# Swapping residues in a nanobody against a putative zinc-finger protein

The starting design is a 118-residue nanobody modelled against a largely helical surface of a putative zinc-finger domain-containing protein from Actinomycetota. All structures and effects on binding described here are computed, not measured.

Target sequence: MACDELVELITAYLDGSLDPDTRTRFDEHLLECDGCASYLQQFRATVATLGTIGYDEIEPAFRRKLLDAFKNLH

Starting nanobody: EVQLVESGGGLVQPGGSLTLSCAASGFTVSTSPMAWYRQAPGKKRELVAGVYLGGHISYMDSVKGRFTISRDNAKNSVYLQMNSLRAEDTAVYYCAARDLSGYNSLYWGQGTLVTVSS

Predicted complex (target, then binder):
Amino acid sequence: MACDELVELITAYLDGSLDPDTRTRFDEHLLECDGCASYLQQFRATVATLGTIGYDEIEPAFRRKLLDAFKNLH
Amino acid sequence: EVQLVESGGGLVQPGGSLTLSCAASGFTVSTSPMAWYRQAPGKKRELVAGVYLGGHISYMDSVKGRFTISRDNAKNSVYLQMNSLRAEDTAVYYCAARDLSGYNSLYWGQGTLVTVSS
Repeated sequence: MACDELVELITAYLDGSLDPDTRTRFDEHLLECDGCASYLQQFRATVATLGTIGYDEIEPAFRRKLLDAFKNLH
Repeated sequence: EVQLVESGGGLVQPGGSLTLSCAASGFTVSTSPMAWYRQAPGKKRELVAGVYLGGHISYMDSVKGRFTISRDNAKNSVYLQMNSLRAEDTAVYYCAARDLSGYNSLYWGQGTLVTVSS
């Protein structure tokens, strides 16, 4: 799995919607790639912070834009 | 401060069994991807088994059905039960962890030698 593929799949990974084979490829890449491990933790921290400020109460389309903007900055 | 300490390696006959242990300190195993790797002399290190976020587990094809990885959160440890051992399983076995609860570093143990020989 390439790093850019991991970035595209990160939301589906956290939602638990990846098929088993793709999840295995994701998990193994995450173990072996420092950059992707750091990216995942930054992404999870961002989602947690947004939840603290009521992110779950924000319109779903806007939530998607915030997460996509974070992905593009990294 | 993060340490991974492997134990349980040794000499065993073909068809025998061993249990490898990896005791972790400085981070929590329940929130971290962890795996066993092995390296035989002159060969590349290879991923043997892993336990991941959400409890997902993977095995390399040649060990499926013979090896079982498990995580004991109370003891902050990961195990590899190795059954039906073969000469080709001879290697130094390493525990590795990605500490996602801290600095996201990949940590390695010092290794434990497994020798399968008659």

Numbering runs sequentially along each chain, without an antibody scheme. In the nanobody's CDR2 loop, Tyr52 rests on target Asp27, His56 lies against target Arg23, and Ser58 hydrogen-bonds to target Glu28. Binder Leu53 meets target Tyr13 and bonds through its backbone to target Arg23.

From the framework, Leu47 contacts target Glu28, while Tyr37 touches target Leu31 and hydrogen-bonds to target Glu32. In CDR3, Arg98 reaches the target's Leu30, Leu31, Asp34 and Ala37, and Asn104 sits against target Ala37 and Gln41.

## Round 1: S58H

Binder Ser58, hydrogen-bonded to target Glu28, becomes histidine. Due to this swap, the predicted interaction is undermined, and the starting design stays. No reliable pose emerges to show why.

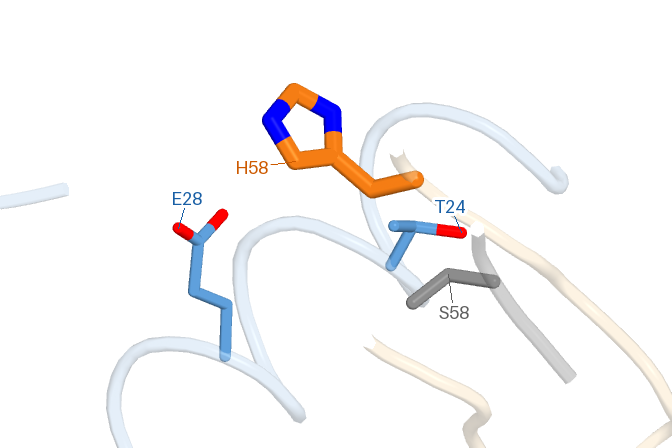
S58H near target Thr24 and Glu28, with the old side chain gray, the new one orange and target residues blue. Only one of the repeated predictions is pictured each time, with dashes for its possible hydrogen bonds; only those that persist from model to model count as bonds in the text.

## Round 2: H56V

Valine replaces binder His56, which lies against target Arg23. Following the swap, predicted binding is reduced, so histidine stays. The model cannot place this variant confidently, but a short, branched side chain may cover the arginine less well than a ring.

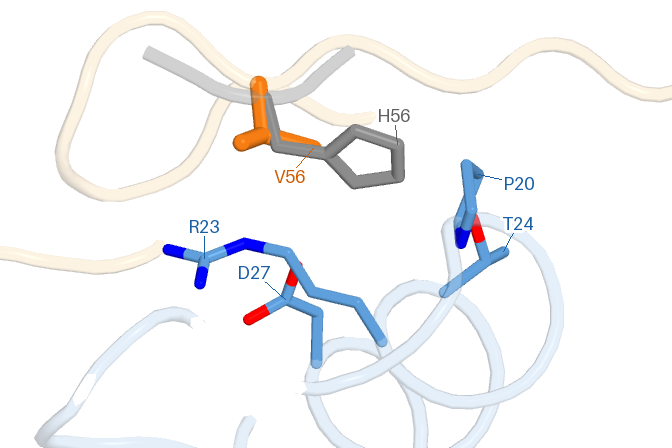
H56V laid onto the earlier pose, with target Pro20, Arg23, Thr24 and Asp27.

## Round 3: A35F and R98M

Binder Ala35 grazes target Leu31. Binder Arg98 hydrogen-bonds to the backbone of target Leu30 and Leu31, forms a salt bridge with target Asp34, and presses against target Leu31, Asp34 and Ala37. They become phenylalanine and methionine, respectively.

The modelled grip is thereby greatly loosened, and both swaps are dropped. The pose is uncertain. Methionine lacks arginine's charge and hydrogen-bond donors, and phenylalanine may crowd the interface, so either could be responsible.

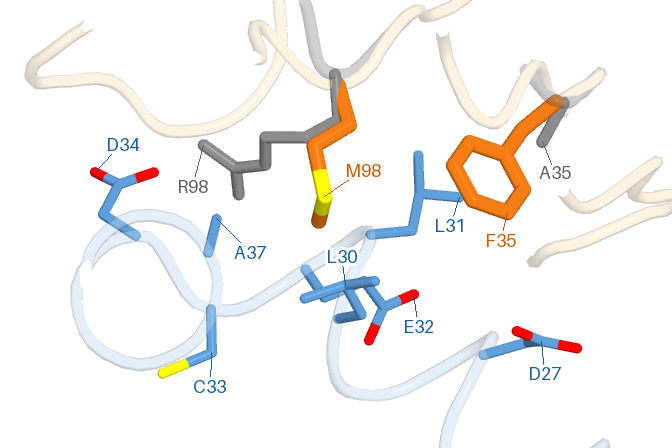
R98M and A35F laid onto the earlier pose, with target residues including Leu30, Leu31 and Asp34.

## Round 4: H56T and R98Y

Threonine replaces binder His56 beside target Arg23, and tyrosine replaces binder Arg98, the partner of target Asp34. Per the model, the pair probably lowers affinity sharply, and it is discarded. No dependable pose results. Losing the salt bridge is a plausible cost, though the histidine swap may contribute.

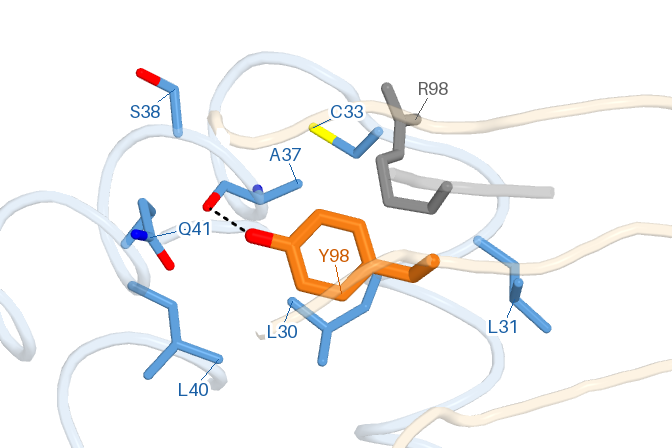
R98Y among target residues including Leu30, Leu31, Ala37 and Gln41.

## Round 5: Y52T

Binder Tyr52, resting on target Asp27, shrinks to threonine. Due to this swap alone, the computed interaction is severely undermined, so tyrosine stays. The variant's placement is unclear, but threonine probably cannot span the distance that the aromatic ring covers.

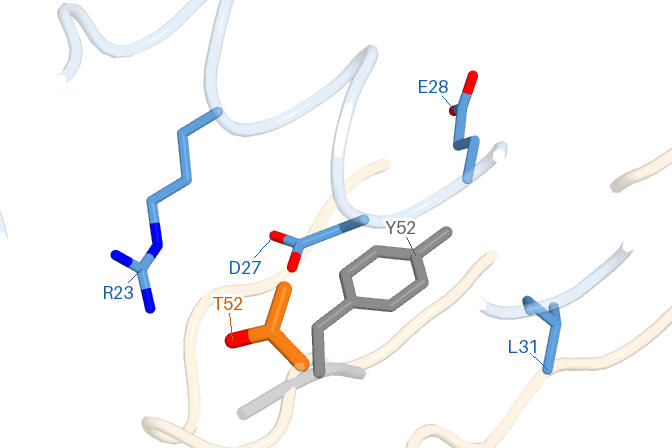
Y52T laid onto the earlier pose, with target Arg23, Asp27, Glu28 and Leu31.

## Round 6: Y52T and R98T

Threonine replaces both binder Tyr52, on target Asp27, and binder Arg98, paired with target Asp34. Following these swaps, predicted binding is greatly reduced, and neither is kept. There is no trustworthy pose. Since Y52T is already damaging alone, this says little about Arg98.

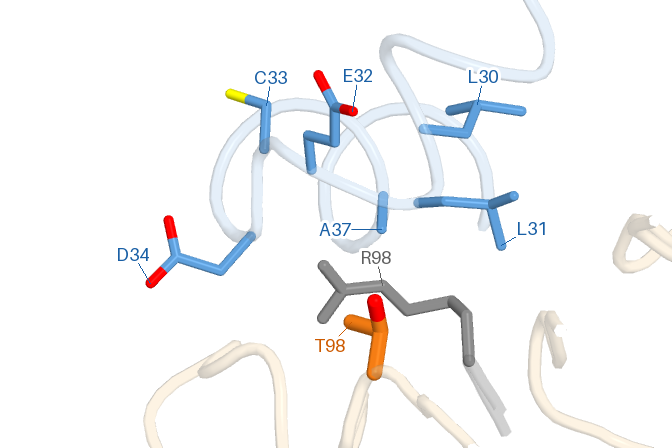
R98T beside target Leu30 through Asp34, and Ala37.

## Round 7: L100E

Binder Leu100, which only skims target Leu30, Ala37, Leu40, Gln41 and Arg44, becomes glutamate. The modelled grip stays about as it was, and the swap is not adopted. Glu100 finds no lasting partner, even in the oppositely charged target Arg44, while binder Tyr52 gains contact with target Leu31. The side chain at position 100 seems to contribute little.

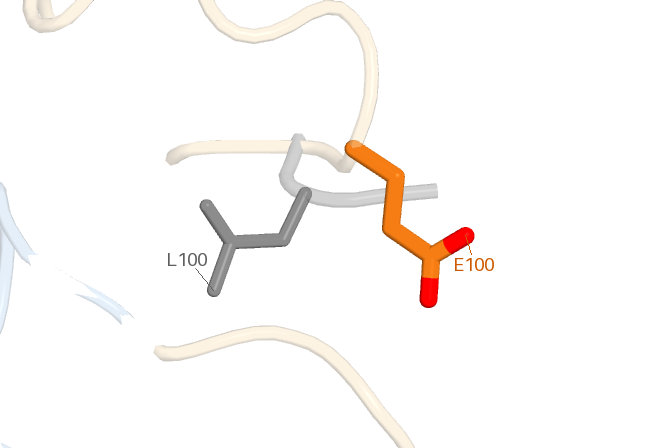
L100E with the old binder laid onto the new pose and no target residue close enough to draw.

## Round 8: L53F and R98V

Binder Leu53, touching target Tyr13 and Arg23, becomes phenylalanine, while binder Arg98, bonded to target Leu30, Leu31 and Asp34, becomes valine. Per the model, affinity probably falls steeply, and the pair is dropped. No convincing pose appears. Valine cannot reproduce arginine's polar bonds, although its effect is inseparable from that of L53F.

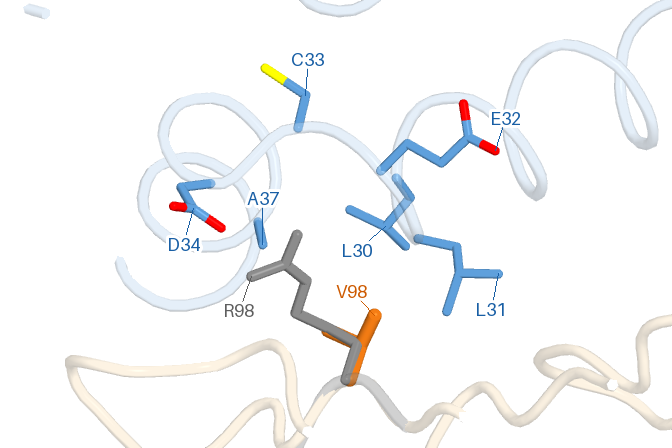
R98V laid onto the earlier pose, with target Leu30 through Asp34, and Ala37.

## Round 9: S58F

Phenylalanine replaces binder Ser58, the hydrogen-bond partner of target Glu28. The predicted interaction is essentially undisturbed, and serine stays. Phe58 leans on target Thr24, and binder Tyr52 and Leu106 pick up target Leu31. This packing may offset the lost bond in a way that histidine does not.

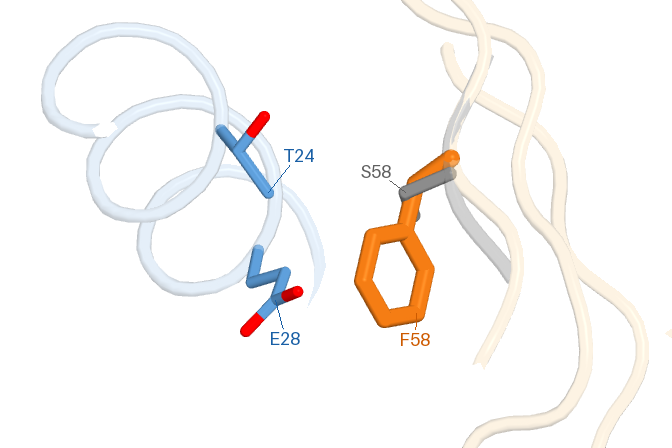
S58F beside target Thr24 and Glu28.

## Round 10: G102N

Binder Gly102, just brushing target Gln41, becomes asparagine. Following the swap, computed binding is about the same, so glycine remains. Asn102 makes no persistent contact, suggesting that it lies outside the working interface.

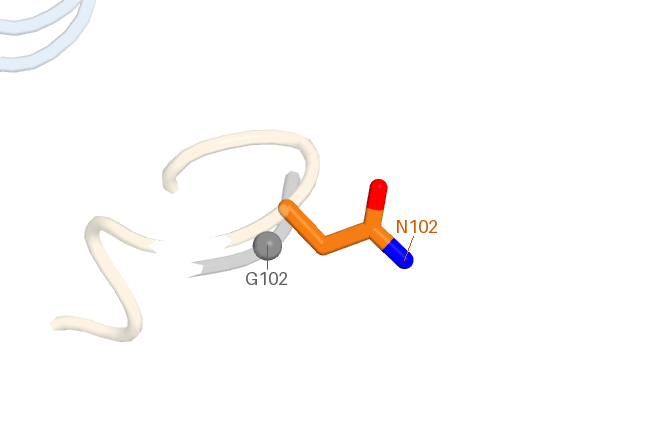
G102N, with no target residue near enough to draw.

## Round 11: A35N

Binder Ala35, in faint contact with target Leu31, is altered to asparagine. The predicted grip is thereby greatly loosened, and alanine stays. The model settles on no clear pose. Perhaps this spot has room only for a small side chain, which would also fit round 3.

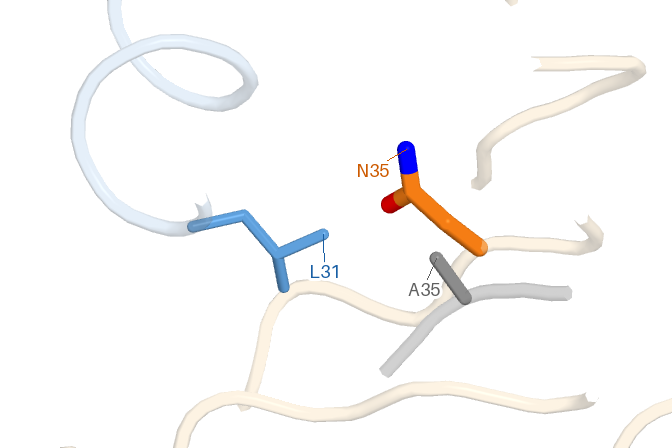
A35N next to target Leu31.

## Round 12: P33L and Y103D

Binder Pro33 in CDR1, grazing target Leu30 and Leu31, becomes leucine. Binder Tyr103, with no stable target contact, becomes aspartate. Per the model, the pair probably boosts affinity, and both carry forward in the best design so far.

Leu33 nestles against target Asp27, Leu30 and Leu31, while Asp103 has no steady partner. Binder Tyr52 gains target Thr24, binder His56 gains target Pro20, and binder Asn104 hydrogen-bonds to the backbone of target Ala37. Binder Leu53 loses its packing against target Tyr13. Covering the target's leucines with another hydrophobic side chain is a likely benefit, but neither swap is tested alone.

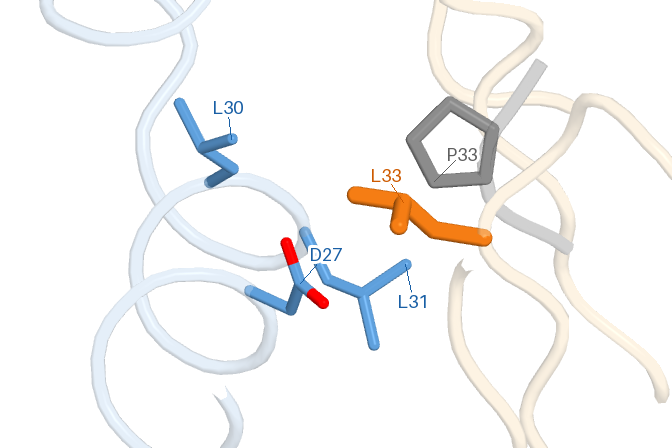
P33L with target Asp27, Leu30 and Leu31.

## Round 13: N104Y

Binder Asn104, which touches and hydrogen-bonds to target Ala37 and Gln41, becomes tyrosine. Due to this swap, the predicted interaction is reinforced, making this the best design so far.

Tyr104 lies across target Ala37, Leu40 and Gln41 and hydrogen-bonds to target Arg44. The ring's broader coverage of the helix probably outweighs the loss of asparagine's bonds and of the bond from binder Tyr37 to target Glu32.

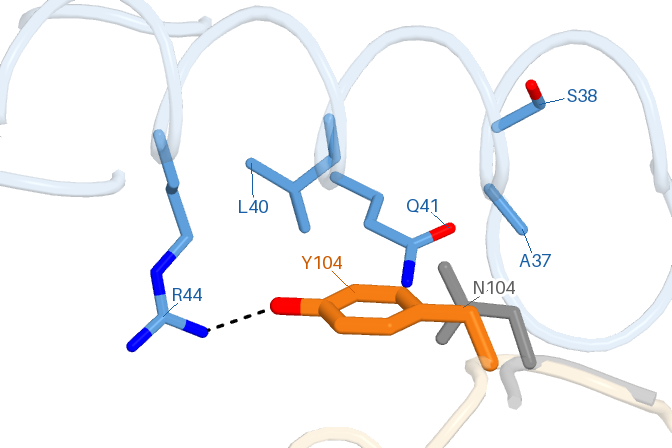
N104Y with target Ala37, Ser38, Leu40, Gln41 and Arg44.

## Round 14: S58L

Leucine replaces binder Ser58, still bonded to target Glu28. Following the swap, predicted binding falls below that of the best design so far, and serine stays. Leu58 contacts target Thr24 and Glu28, and binder Tyr37 regains its bond to target Glu32. Leucine's packing may not repay the lost serine bond, although phenylalanine roughly breaks even in the starting design.

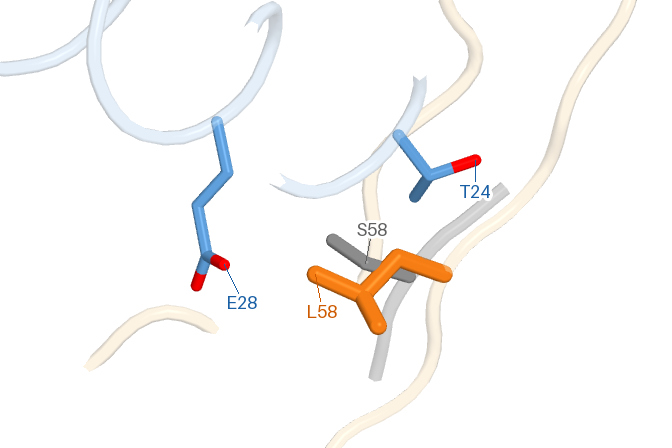
S58L beside target Thr24 and Glu28.

## Round 15: Y52H and L53Y

Binder Tyr52, now spanning target Thr24, Asp27 and Glu28, becomes histidine. Binder Leu53, skimming target Tyr13 and Asp27, becomes tyrosine. The modelled grip is thereby much loosened, and both are discarded.

His52 keeps only target Asp27, adding a hydrogen bond to it, and Tyr53 finds no steady contact. Binder Tyr37 shifts from target Leu31 to Glu32, and binder Arg98 adds packing against target Leu30. Reduced coverage at position 52 would fit round 5, though L53Y may share the cost.

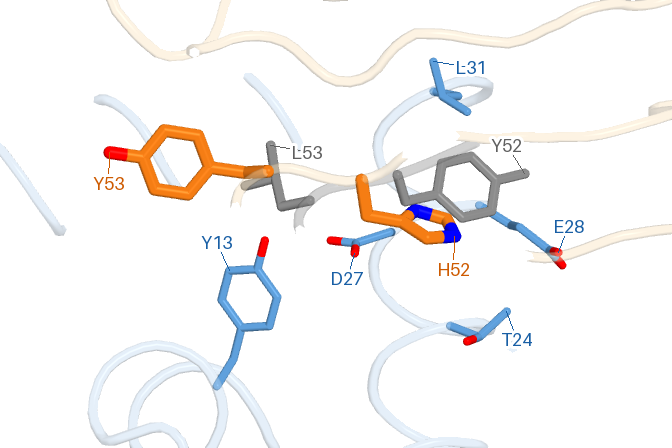
Y52H and L53Y with target Tyr13, Thr24, Asp27, Glu28 and Leu31.

## Round 16: A35S and Y52R

Serine replaces binder Ala35, near target Leu31, and arginine replaces binder Tyr52, over target Thr24, Asp27 and Glu28. Per the model, affinity probably drops sharply, so neither is kept. No reliable pose forms, despite the acidic partners available to arginine. Both positions are sensitive to single swaps, so either could explain the loss.

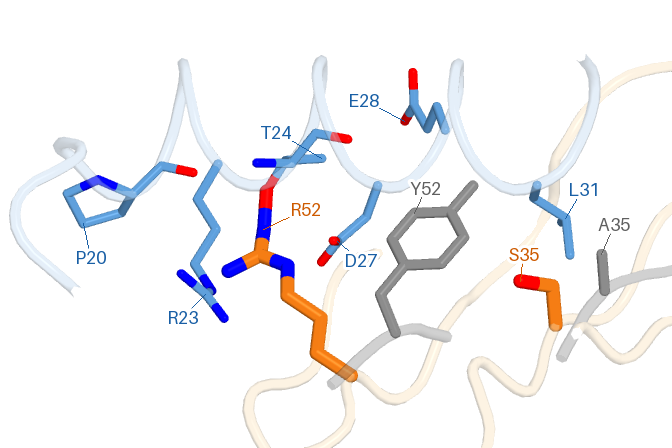
Y52R and A35S laid onto the earlier pose, with target residues including Asp27, Glu28 and Leu31.

## Round 17: D103I and Y104F

Binder Asp103, at most brushing target Gln41, becomes isoleucine. Binder Tyr104, covering target Ala37, Leu40 and Gln41 and bonded to target Arg44, becomes phenylalanine. Due to these swaps, the computed interaction is undermined, and both are dropped.

Ile103 stays marginal. Phe104 retains the packing and touches target Arg44, but lacks the hydroxyl to bond with it. That missing bond is a plausible cause, though removing the charge at 103 could also matter.

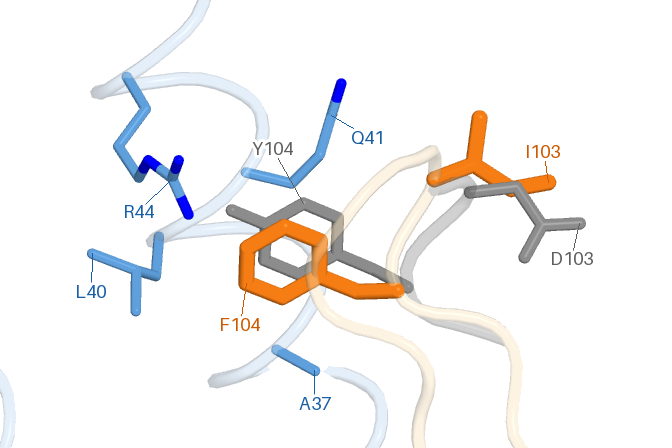
Y104F and D103I with target Ala37, Leu40, Gln41 and Arg44.

## Round 18: I57T

Binder Ile57, grazing target Thr24, becomes threonine. Following the swap, predicted binding is essentially unaltered, so isoleucine stays. Thr57 is equally peripheral. Binder His56 gains contact with target Thr24 and a hydrogen bond to target Asp27, without evident benefit.

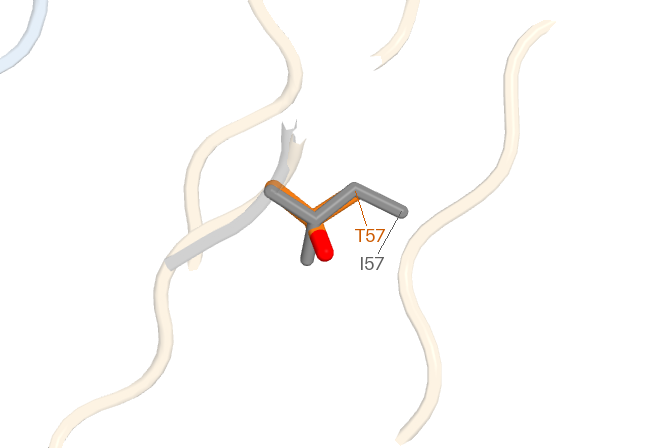
I57T, with no target residue close enough to draw.

## The resulting design and what the target favors

The best design overall comes from round 13 and carries P33L, Y103D and N104Y. It is predicted to bind far better than the start, with moderate confidence in the modelled interface.

Final nanobody: EVQLVESGGGLVQPGGSLTLSCAASGFTVSTSLMAWYRQAPGKKRELVAGVYLGGHISYMDSVKGRFTISRDNAKNSVYLQMNSLRAEDTAVYYCAARDLSGDYSLYWGQGTLVTVSS

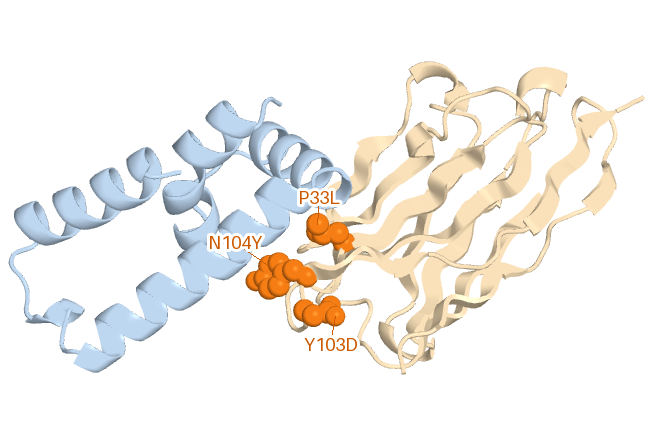
The whole final complex, with the target pale blue, the binder pale orange and side chains that differ from the start as orange spheres.

The predictions favor a binder with hydrophobic leucine at 33 over target Leu30 and Leu31, a gain seen only together with binder Asp103. They favor tyrosine at 104, its ring along target Ala37, Leu40 and Gln41 and its hydroxyl toward target Arg44, and tyrosine at 52 across target Thr24, Asp27 and Glu28. Binder Arg98 appears to anchor the interface through target Asp34 and the nearby backbone, although it is never swapped alone.

Around these, the predictions favor keeping the binder's small Ala35, its His56 ring against target Pro20 and Arg23, and its Ser58 bond to target Glu28. Framework Tyr37 and Leu47 add packing but are untested, and the swaps tried at binder positions 57, 100 and 102 make little difference. The changes to avoid, by these predictions, are enlarging Ala35, replacing Tyr52 or Arg98, shortening His56, and putting histidine or leucine at 58.